Substitutions in a minibinder against the heme-degrading monooxygenase IsdG

Target, IsdG from Bacillales: MITVTNRMHVKKGMGEKMAPMFTKPGPLQTFEGFHRVEVLVSTQFEDYDEMNVVMYWDNEQSFGAWRESDAFKQAHKRPDGGEPNPDSPMIKSQNIIAKVVAEISK

Starting binder: MTELQRLQKEAEELYKEFEKKLPQYDVEVMQYPYNMMAEMFNQVESGELDSPEDKARLKEFLEETISVLKEMLASA

In silico complex, binder last:
Amino acid sequence: MITVTNRMHVKKGMGEKMAPMFTKPGPLQTFEGFHRVEVLVSTQFEDYDEMNVVMYWDNEQSFGAWRESDAFKQAHKRPDGGEPNPDSPMIKSQNIIAKVVAEISK
Amino acid sequence: MTELQRLQKEAEELYKEFEKKLPQYDVEVMQYPYNMMAEMFNQVESGELDSPEDKARLKEFLEETISVLKEMLASA
């Protein structure tokens, strides 16, 4: 089990309002090895909200299949029909891949 | 014009204004959810999604997107 987290700074006050937009039903749910997505919002910072979109995947290979898919490309296409640009210099975000190595639950 | 078509047109007009007025980062954060909303609209219009439940989900998504775009534009 791994997590893939897109850690974003969004406009102060907008985190909780934007969060539901990232959990709408869509093609992501059809991918082998996808488990869930959740959105975390921290309002503790003065100048922005922090919004973390956290995906749970079986492994990096299963996530890689989504990332290389036409559905991923369509979701990230530019308005003028150009291809996604993962290296935009104006992105104030981090993509963090982590392995779930320990857990406890109720 | 249907209610869903009216809402989609409003969202599209707001997104164009949003792209012009707000920093590129803000536009890029919204690109994924806007593209997902637009794709769902196309699926409903084509009949690929035709249940009342799918139309209600699309309406909710359109209304949420419009609300977010309006609020970001008002504070620009």
């Amino acid at each position: 089990m791994i997590t893939v987290t897109n850690r974003m700074h969004v406009k102060k006050g907008m985190g909780e309002k934007m969060a539901p937009m990232f959990t709408k039903p869509g093609p992501l749910q059809t991918f082998e090895g996808f488990h869930r997505v959740e959105v975390l919002v921290s309002t503790q910072f003065e100048d922005y909200d922090e919004m973390n979109v956290v995906m749970y995947w079986d492994n990096e290979q299963s996530f890689g299949a989504w990332r290389e898919s036409d559905a991923f490309k369509q979701a990230h296409k530019r308005p003028d029909g150009g291809e996604p640009n993962p290296d935009s210099p104006m992105i104030k975000s981090q993509n963090i891949i982590a392995k779930v190595v320990a857990e406890i639950s109720k | 014009m249907t209610e869903l078509q009216r809402l989609q047109k409003e969202a599209e007009e707001l997104y164009k204004e949003f792209e012009k007025k707000l920093p590129q980062y803000d536009v890029e954060v919204m690109q994924y959810p806007y593209n997902m909303m637009a794709e769902m609209f196309n699926q409903v219009e084509s009949g690929e999604l035709d249940s009342p439940e799918d139309k209600a989900r699309l309406k909710e998504f359109l209304e949420e997107t419009i609300s977010v775009l309006k609020e970001m534009l008002a504070s620009a």

All structures and effects described here are computational predictions, assessed at the binding interface rather than measured.

1. What does Y32K, in helix 2 of the starting binder, do? It is predicted to weaken binding. The tyrosine rests against target F22, A75 and H76, whereas the lysine variant cannot be placed reliably. A flexible, charged chain is probably a poor substitute for a ring among these aromatic and nonpolar groups. The starting design remains the baseline.

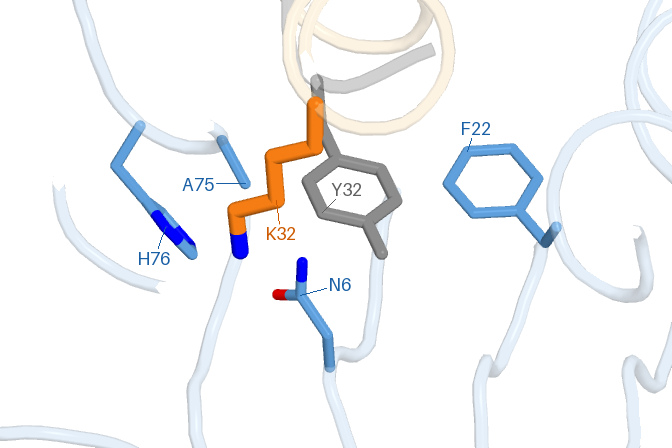
Y32K near target F22, A75 and H76, with the old side chain in gray, the new one in orange and target residues in blue. In every panel, a dashed line is a polar contact in that particular model; the discussion ignores those that don't recur across predictions.

2. How does P33L, at the next binder position, fare? This substitution is predicted to be damaging. The proline sits against target M21 and F22, and with leucine the binding mode becomes uncertain. Both residues are nonpolar, so shape or backbone geometry may be what matters here.

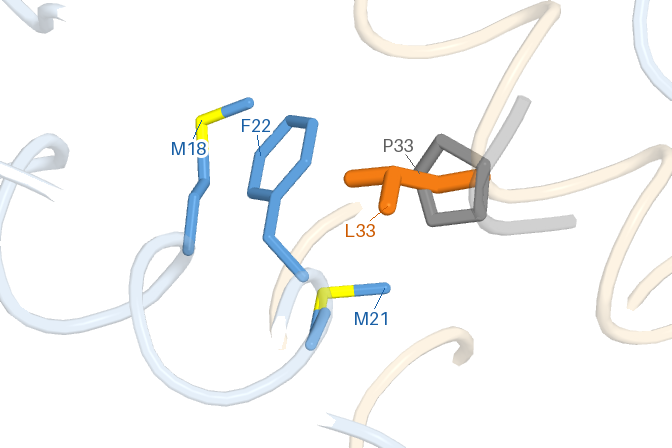
P33L beside target M18, M21 and F22.

3. What if the same position becomes aromatic, with P33W? This too is predicted to weaken binding. No dependable arrangement replaces the proline's fit against target M21 and F22. Taken with the leucine result, this suggests that the site suits proline's compact ring, and P33 stays.

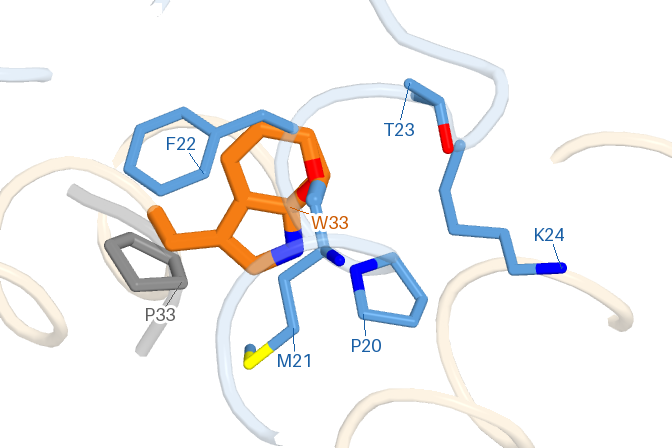
P33W with target residues P20 through K24.

4. What follows from removing a charge in helix 2 with E28I? The change is predicted to be tolerated, leaving binding about the same. The glutamate forms a salt bridge with target R78 and a hydrogen bond to target S88, while isoleucine only grazes that arginine. These polar links may bring little net benefit, perhaps because water competes for them. The baseline keeps E28.

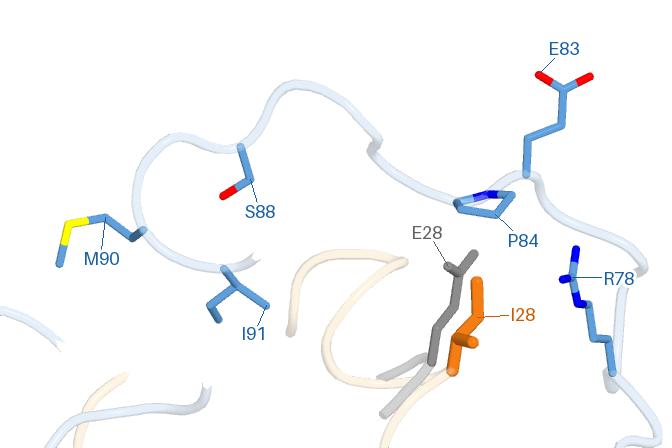
E28I among target R78, S88, M90 and I91.

5. How does the binder respond to E60G/V68A in helix 3? The pair is predicted to weaken binding greatly and is dropped. In the baseline, binder E60 only brushes target K24, while binder V68 nestles among target M14, K17 and M21. The variant has no trustworthy placement. Alanine could leave a gap between the methionines, and glycine could destabilize the helix, but their effects cannot be separated.

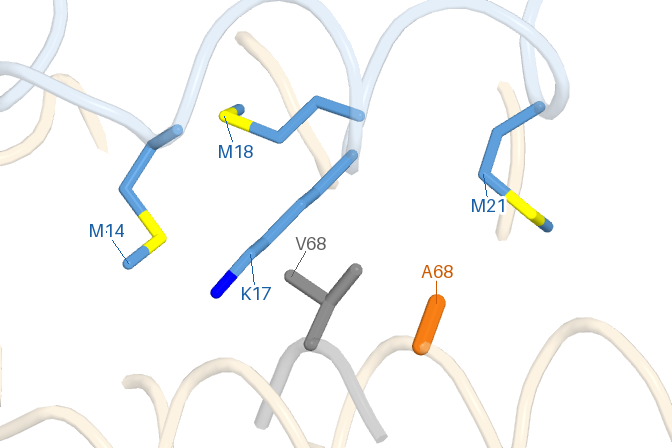
V68A facing target M14, K17, M18 and M21.

6. Does E39Y, in helix 2, make a difference? It is predicted to leave binding essentially unchanged. The glutamate hardly reaches target Q74, while tyrosine lies against both that residue and target P27. Added contact alone is evidently not enough here, and the substitution is not kept.

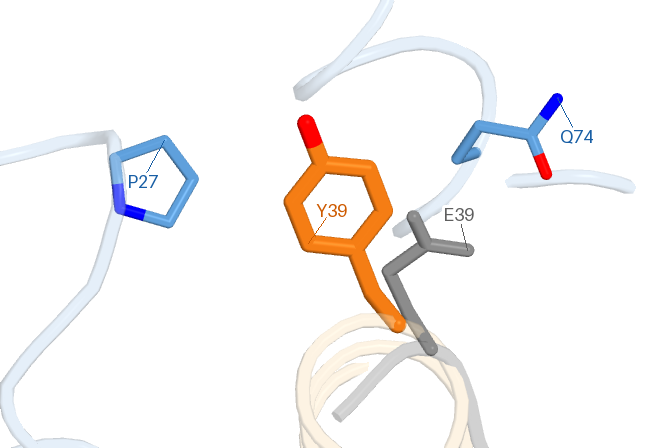
E39Y near target P27 and Q74.

7. What is the effect of V29W in helix 2? It is predicted to be damaging, so the baseline stands. The valine contacts M8 on a target strand, but how the tryptophan variant would sit is unclear. Its large, rigid ring system may exceed the room available.

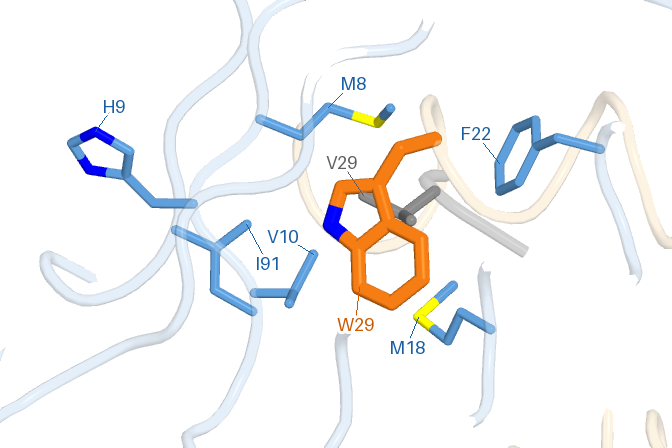
V29W with target M8, V10, M18 and F22.

8. And what of V29I at that same position? It is predicted to strengthen binding greatly. Isoleucine keeps the contact with target M8 and extends to target V10 and M90. Binder E28 also meets target M90, while binder Y25 loses its contacts with target K92. One extra carbon plausibly fills nonpolar space that valine leaves open and tryptophan would overfill. This variant becomes the baseline.

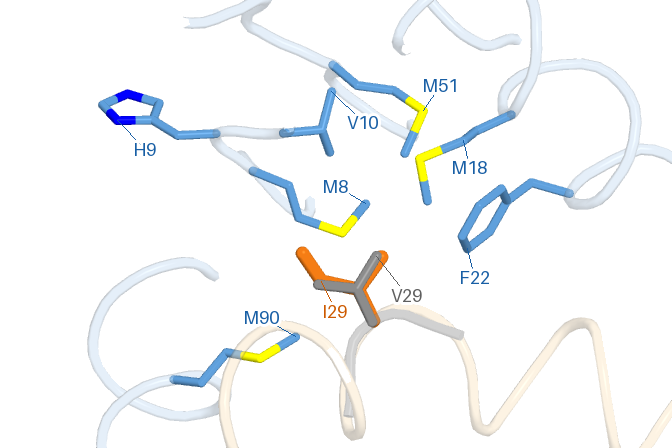
V29I with target M8, V10, M18 and M90.

9. With V29I in place, what does Q31A in helix 2 do? It is predicted to weaken binding and is set aside. The glutamine lies along target H76 and K77 and hydrogen-bonds to the latter's backbone, whereas alanine merely skims target A75. Binder I29 also loses target M90, though binder Y25 gains packing against target H9. Alanine is probably too short to engage this stretch of the target.

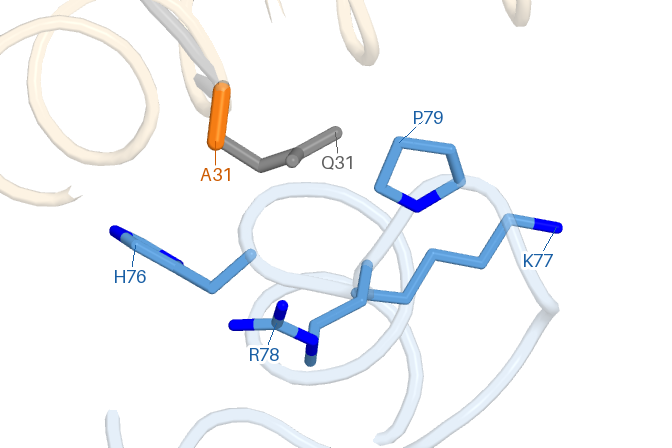
Q31A beside target H76, K77, R78 and P79.

10. What happens when E64Q turns an acid in helix 3 into an amide? The substitution is predicted to be severely damaging. The salt bridge to target K24 gives way to glancing contacts with target P20, M21 and K24. Elsewhere, binder E71 gains packing against target K17, and binder I29 loses target M90. Since the two side chains are nearly the same size, the missing charge is the likeliest cause. E64 stays.

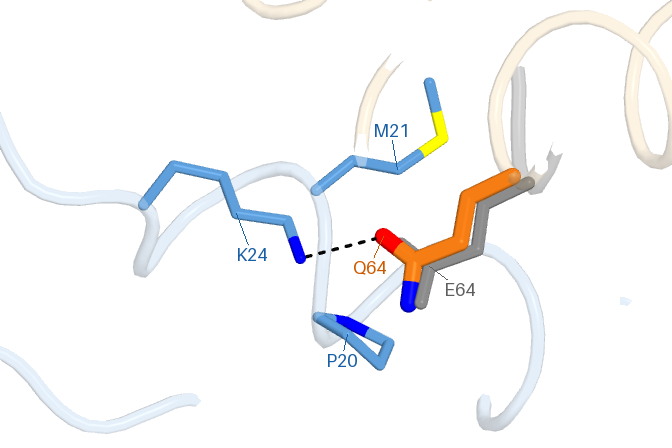
E64Q near target P20, M21 and K24.

11. How does E19V, in helix 1, compare with the baseline? It is predicted to weaken binding and is not adopted. Both side chains touch target P79, so the local contact does not explain the result. The cost may lie elsewhere: binder E28 and I29 lose target M90, and binder Q31 loses its hydrogen bond to the target K77 backbone. New packing of binder E71 and M72 against target K17 and M14, respectively, apparently does not compensate.

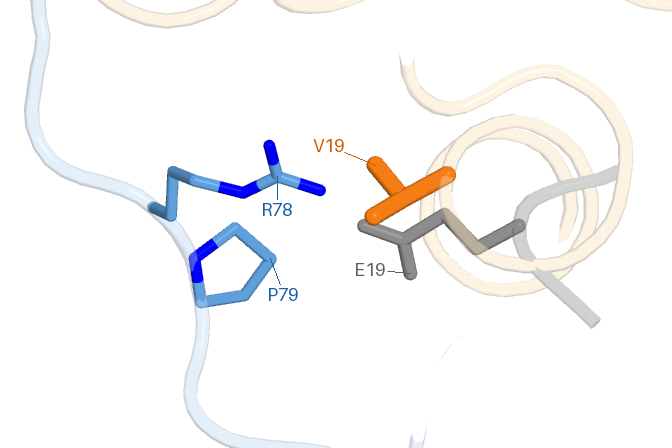
E19V next to target R78 and P79.

12. What comes of R57I/T65L in helix 3? Together they are predicted to be advantageous. The arginine has no consistent partner, but isoleucine reaches P25 in a target loop, and leucine takes over threonine's contact with target M21. Binder Y25 shifts from target M90 to K92 and S93, while binder I29 and M30 lose target M90 and M18, respectively. Nonpolar side chains plausibly suit the proline and methionine better, though neither substitution can be credited alone. Both enter the baseline.

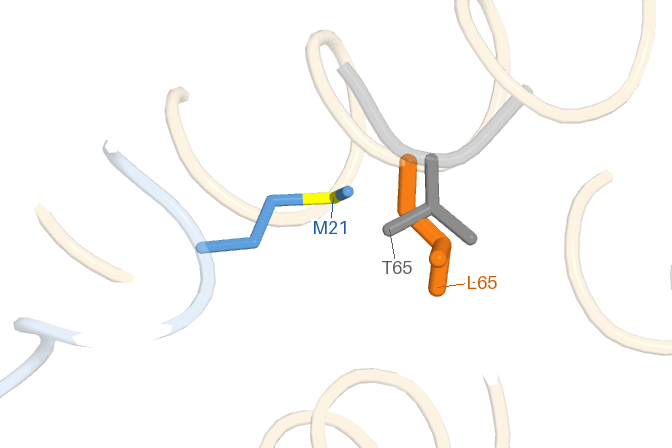
T65L against target M21.

13. Where does I57F/E71Q, also in helix 3, lead? Binding is predicted to weaken sharply, and the baseline is unchanged. Beforehand, binder I57 touches target P25, and binder E71 lies against target M14 and forms a salt bridge with target K17. Afterwards, the complex cannot be modelled with confidence. The lost charge, the bulkier ring or both could be responsible.

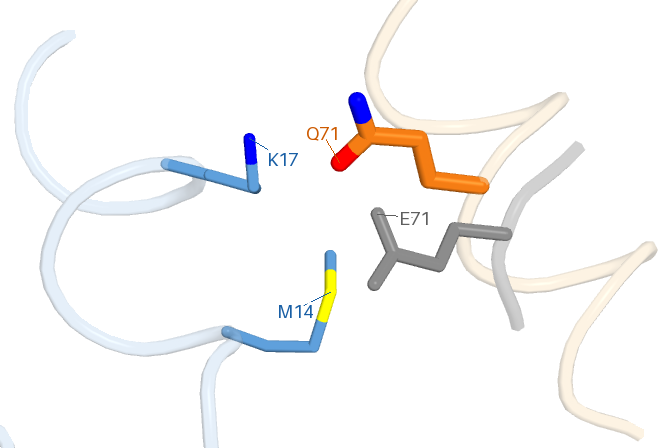
E71Q near target M14 and K17.

14. What about D26E/M30R in helix 2? This pair is predicted to be highly damaging and is discarded. Binder D26 has no lasting contact with the target, while binder M30 leans on target M21. The variant's position on the target is unresolved. A charged arginine on a methionine-rich surface is a plausible cause, but a contribution from D26E cannot be excluded.

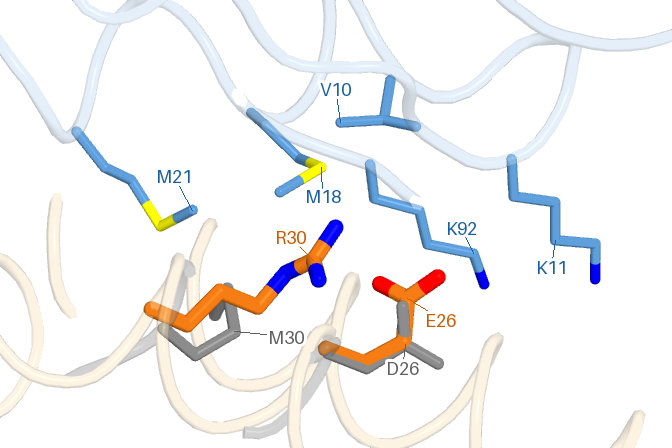
D26E/M30R laid onto the baseline's pose, with target V10, K11, M18, M21 and K92.

15. How does Q31I, in helix 2, turn out? It is predicted to strengthen binding. In this baseline the glutamine rests against target R78, without its earlier backbone hydrogen bond, and isoleucine settles against target H76 instead. The gain comes despite binder Y25 losing target K92 and S93. Alongside Q31A, this suggests that a nonpolar side chain works here if it is large enough to reach the target. Q31I is carried forward.

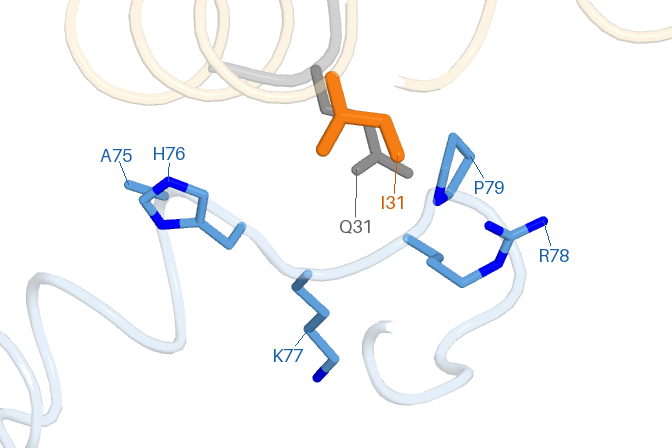
Q31I with target residues A75 through P79.

16. What does E19V do on the present baseline? This time it is predicted to be advantageous. Either side chain again touches target P79, but now binder I31 also reaches that proline and binder M36 gains target A75, while binder S75 loses its hydrogen bond to target K11. Binder V19 and I31 may form a shared nonpolar surface around the proline, which glutamine at position 31 could not offer. That is an inference, since R57I/T65L has also arrived since variant 11. E19V joins the baseline.

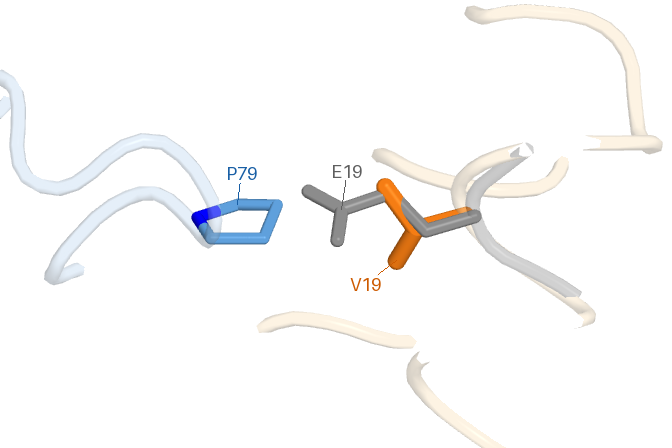
E19V next to target P79.

17. Does M30L, in helix 2, change the picture? It is predicted to be tolerated, with no clear gain or loss. Leucine makes only faint contact with target M21, where methionine rests against it. Binder Y25 gains contacts with target H9 and K92, and binder E28 loses target M90. These shifts may roughly cancel, and the baseline keeps M30.

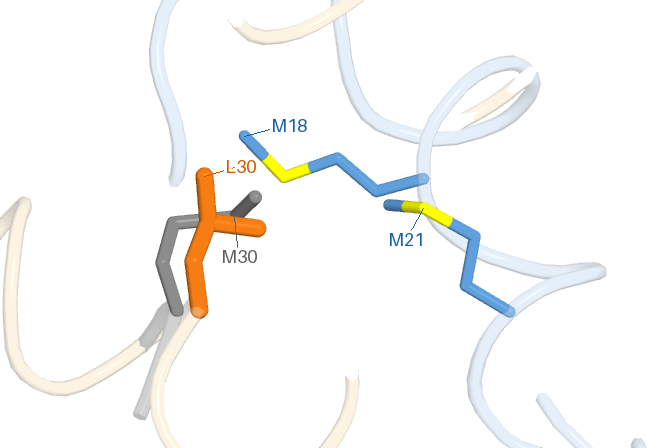
M30L beside target M18 and M21.

The best design overall is variant 16, which carries E19V/V29I/Q31I/R57I/T65L. It is predicted to bind far more strongly than the starting binder, and its interface is modelled with confidence.

Final binder: MTELQRLQKEAEELYKEFVKKLPQYDVEIMIYPYNMMAEMFNQVESGELDSPEDKAILKEFLEELISVLKEMLASA

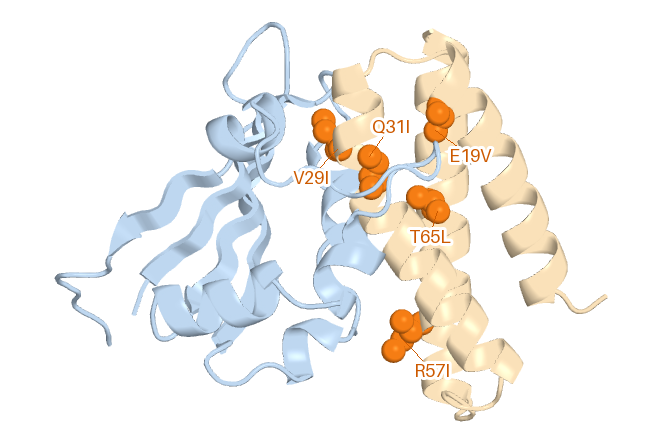
The whole final complex, with the target in pale blue, the binder in pale orange and the side chains that differ from the start as orange spheres.

For this target, the predictions favor a closely fitted nonpolar surface centered on target M21 and F22. Binder M30, Y32 and P33 supply it from helix 2, and F61, L65 and V68 from helix 3. Tyrosine is preferred to lysine at binder position 32 and proline to larger residues at 33, while methionine or leucine serves at 30. At binder position 29, beside target M8, isoleucine is the best of the residues compared.

Around this center, the predictions favor branched nonpolar side chains near the target's loop prolines: binder I31 with V19 at target P79, and binder I57, supported only together with L65, at target P25. They also favor acids facing the target's lysines, most clearly binder E64 opposite target K24 and, less certainly, binder E71 opposite target K17. The salt bridge from binder E28 appears dispensable. Binder Y25 and N35 hydrogen-bond to the target backbone, though no variant tests them.

The predictions argue against tryptophan at binder positions 29 and 33, alanine at 31 and loss of the charge at 64. Paired substitutions also suggest caution with arginine at binder position 30, phenylalanine at 57, glycine at 60 and alanine at 68. Valine at binder position 19 depends on its surroundings and is favored only with the other retained substitutions in place.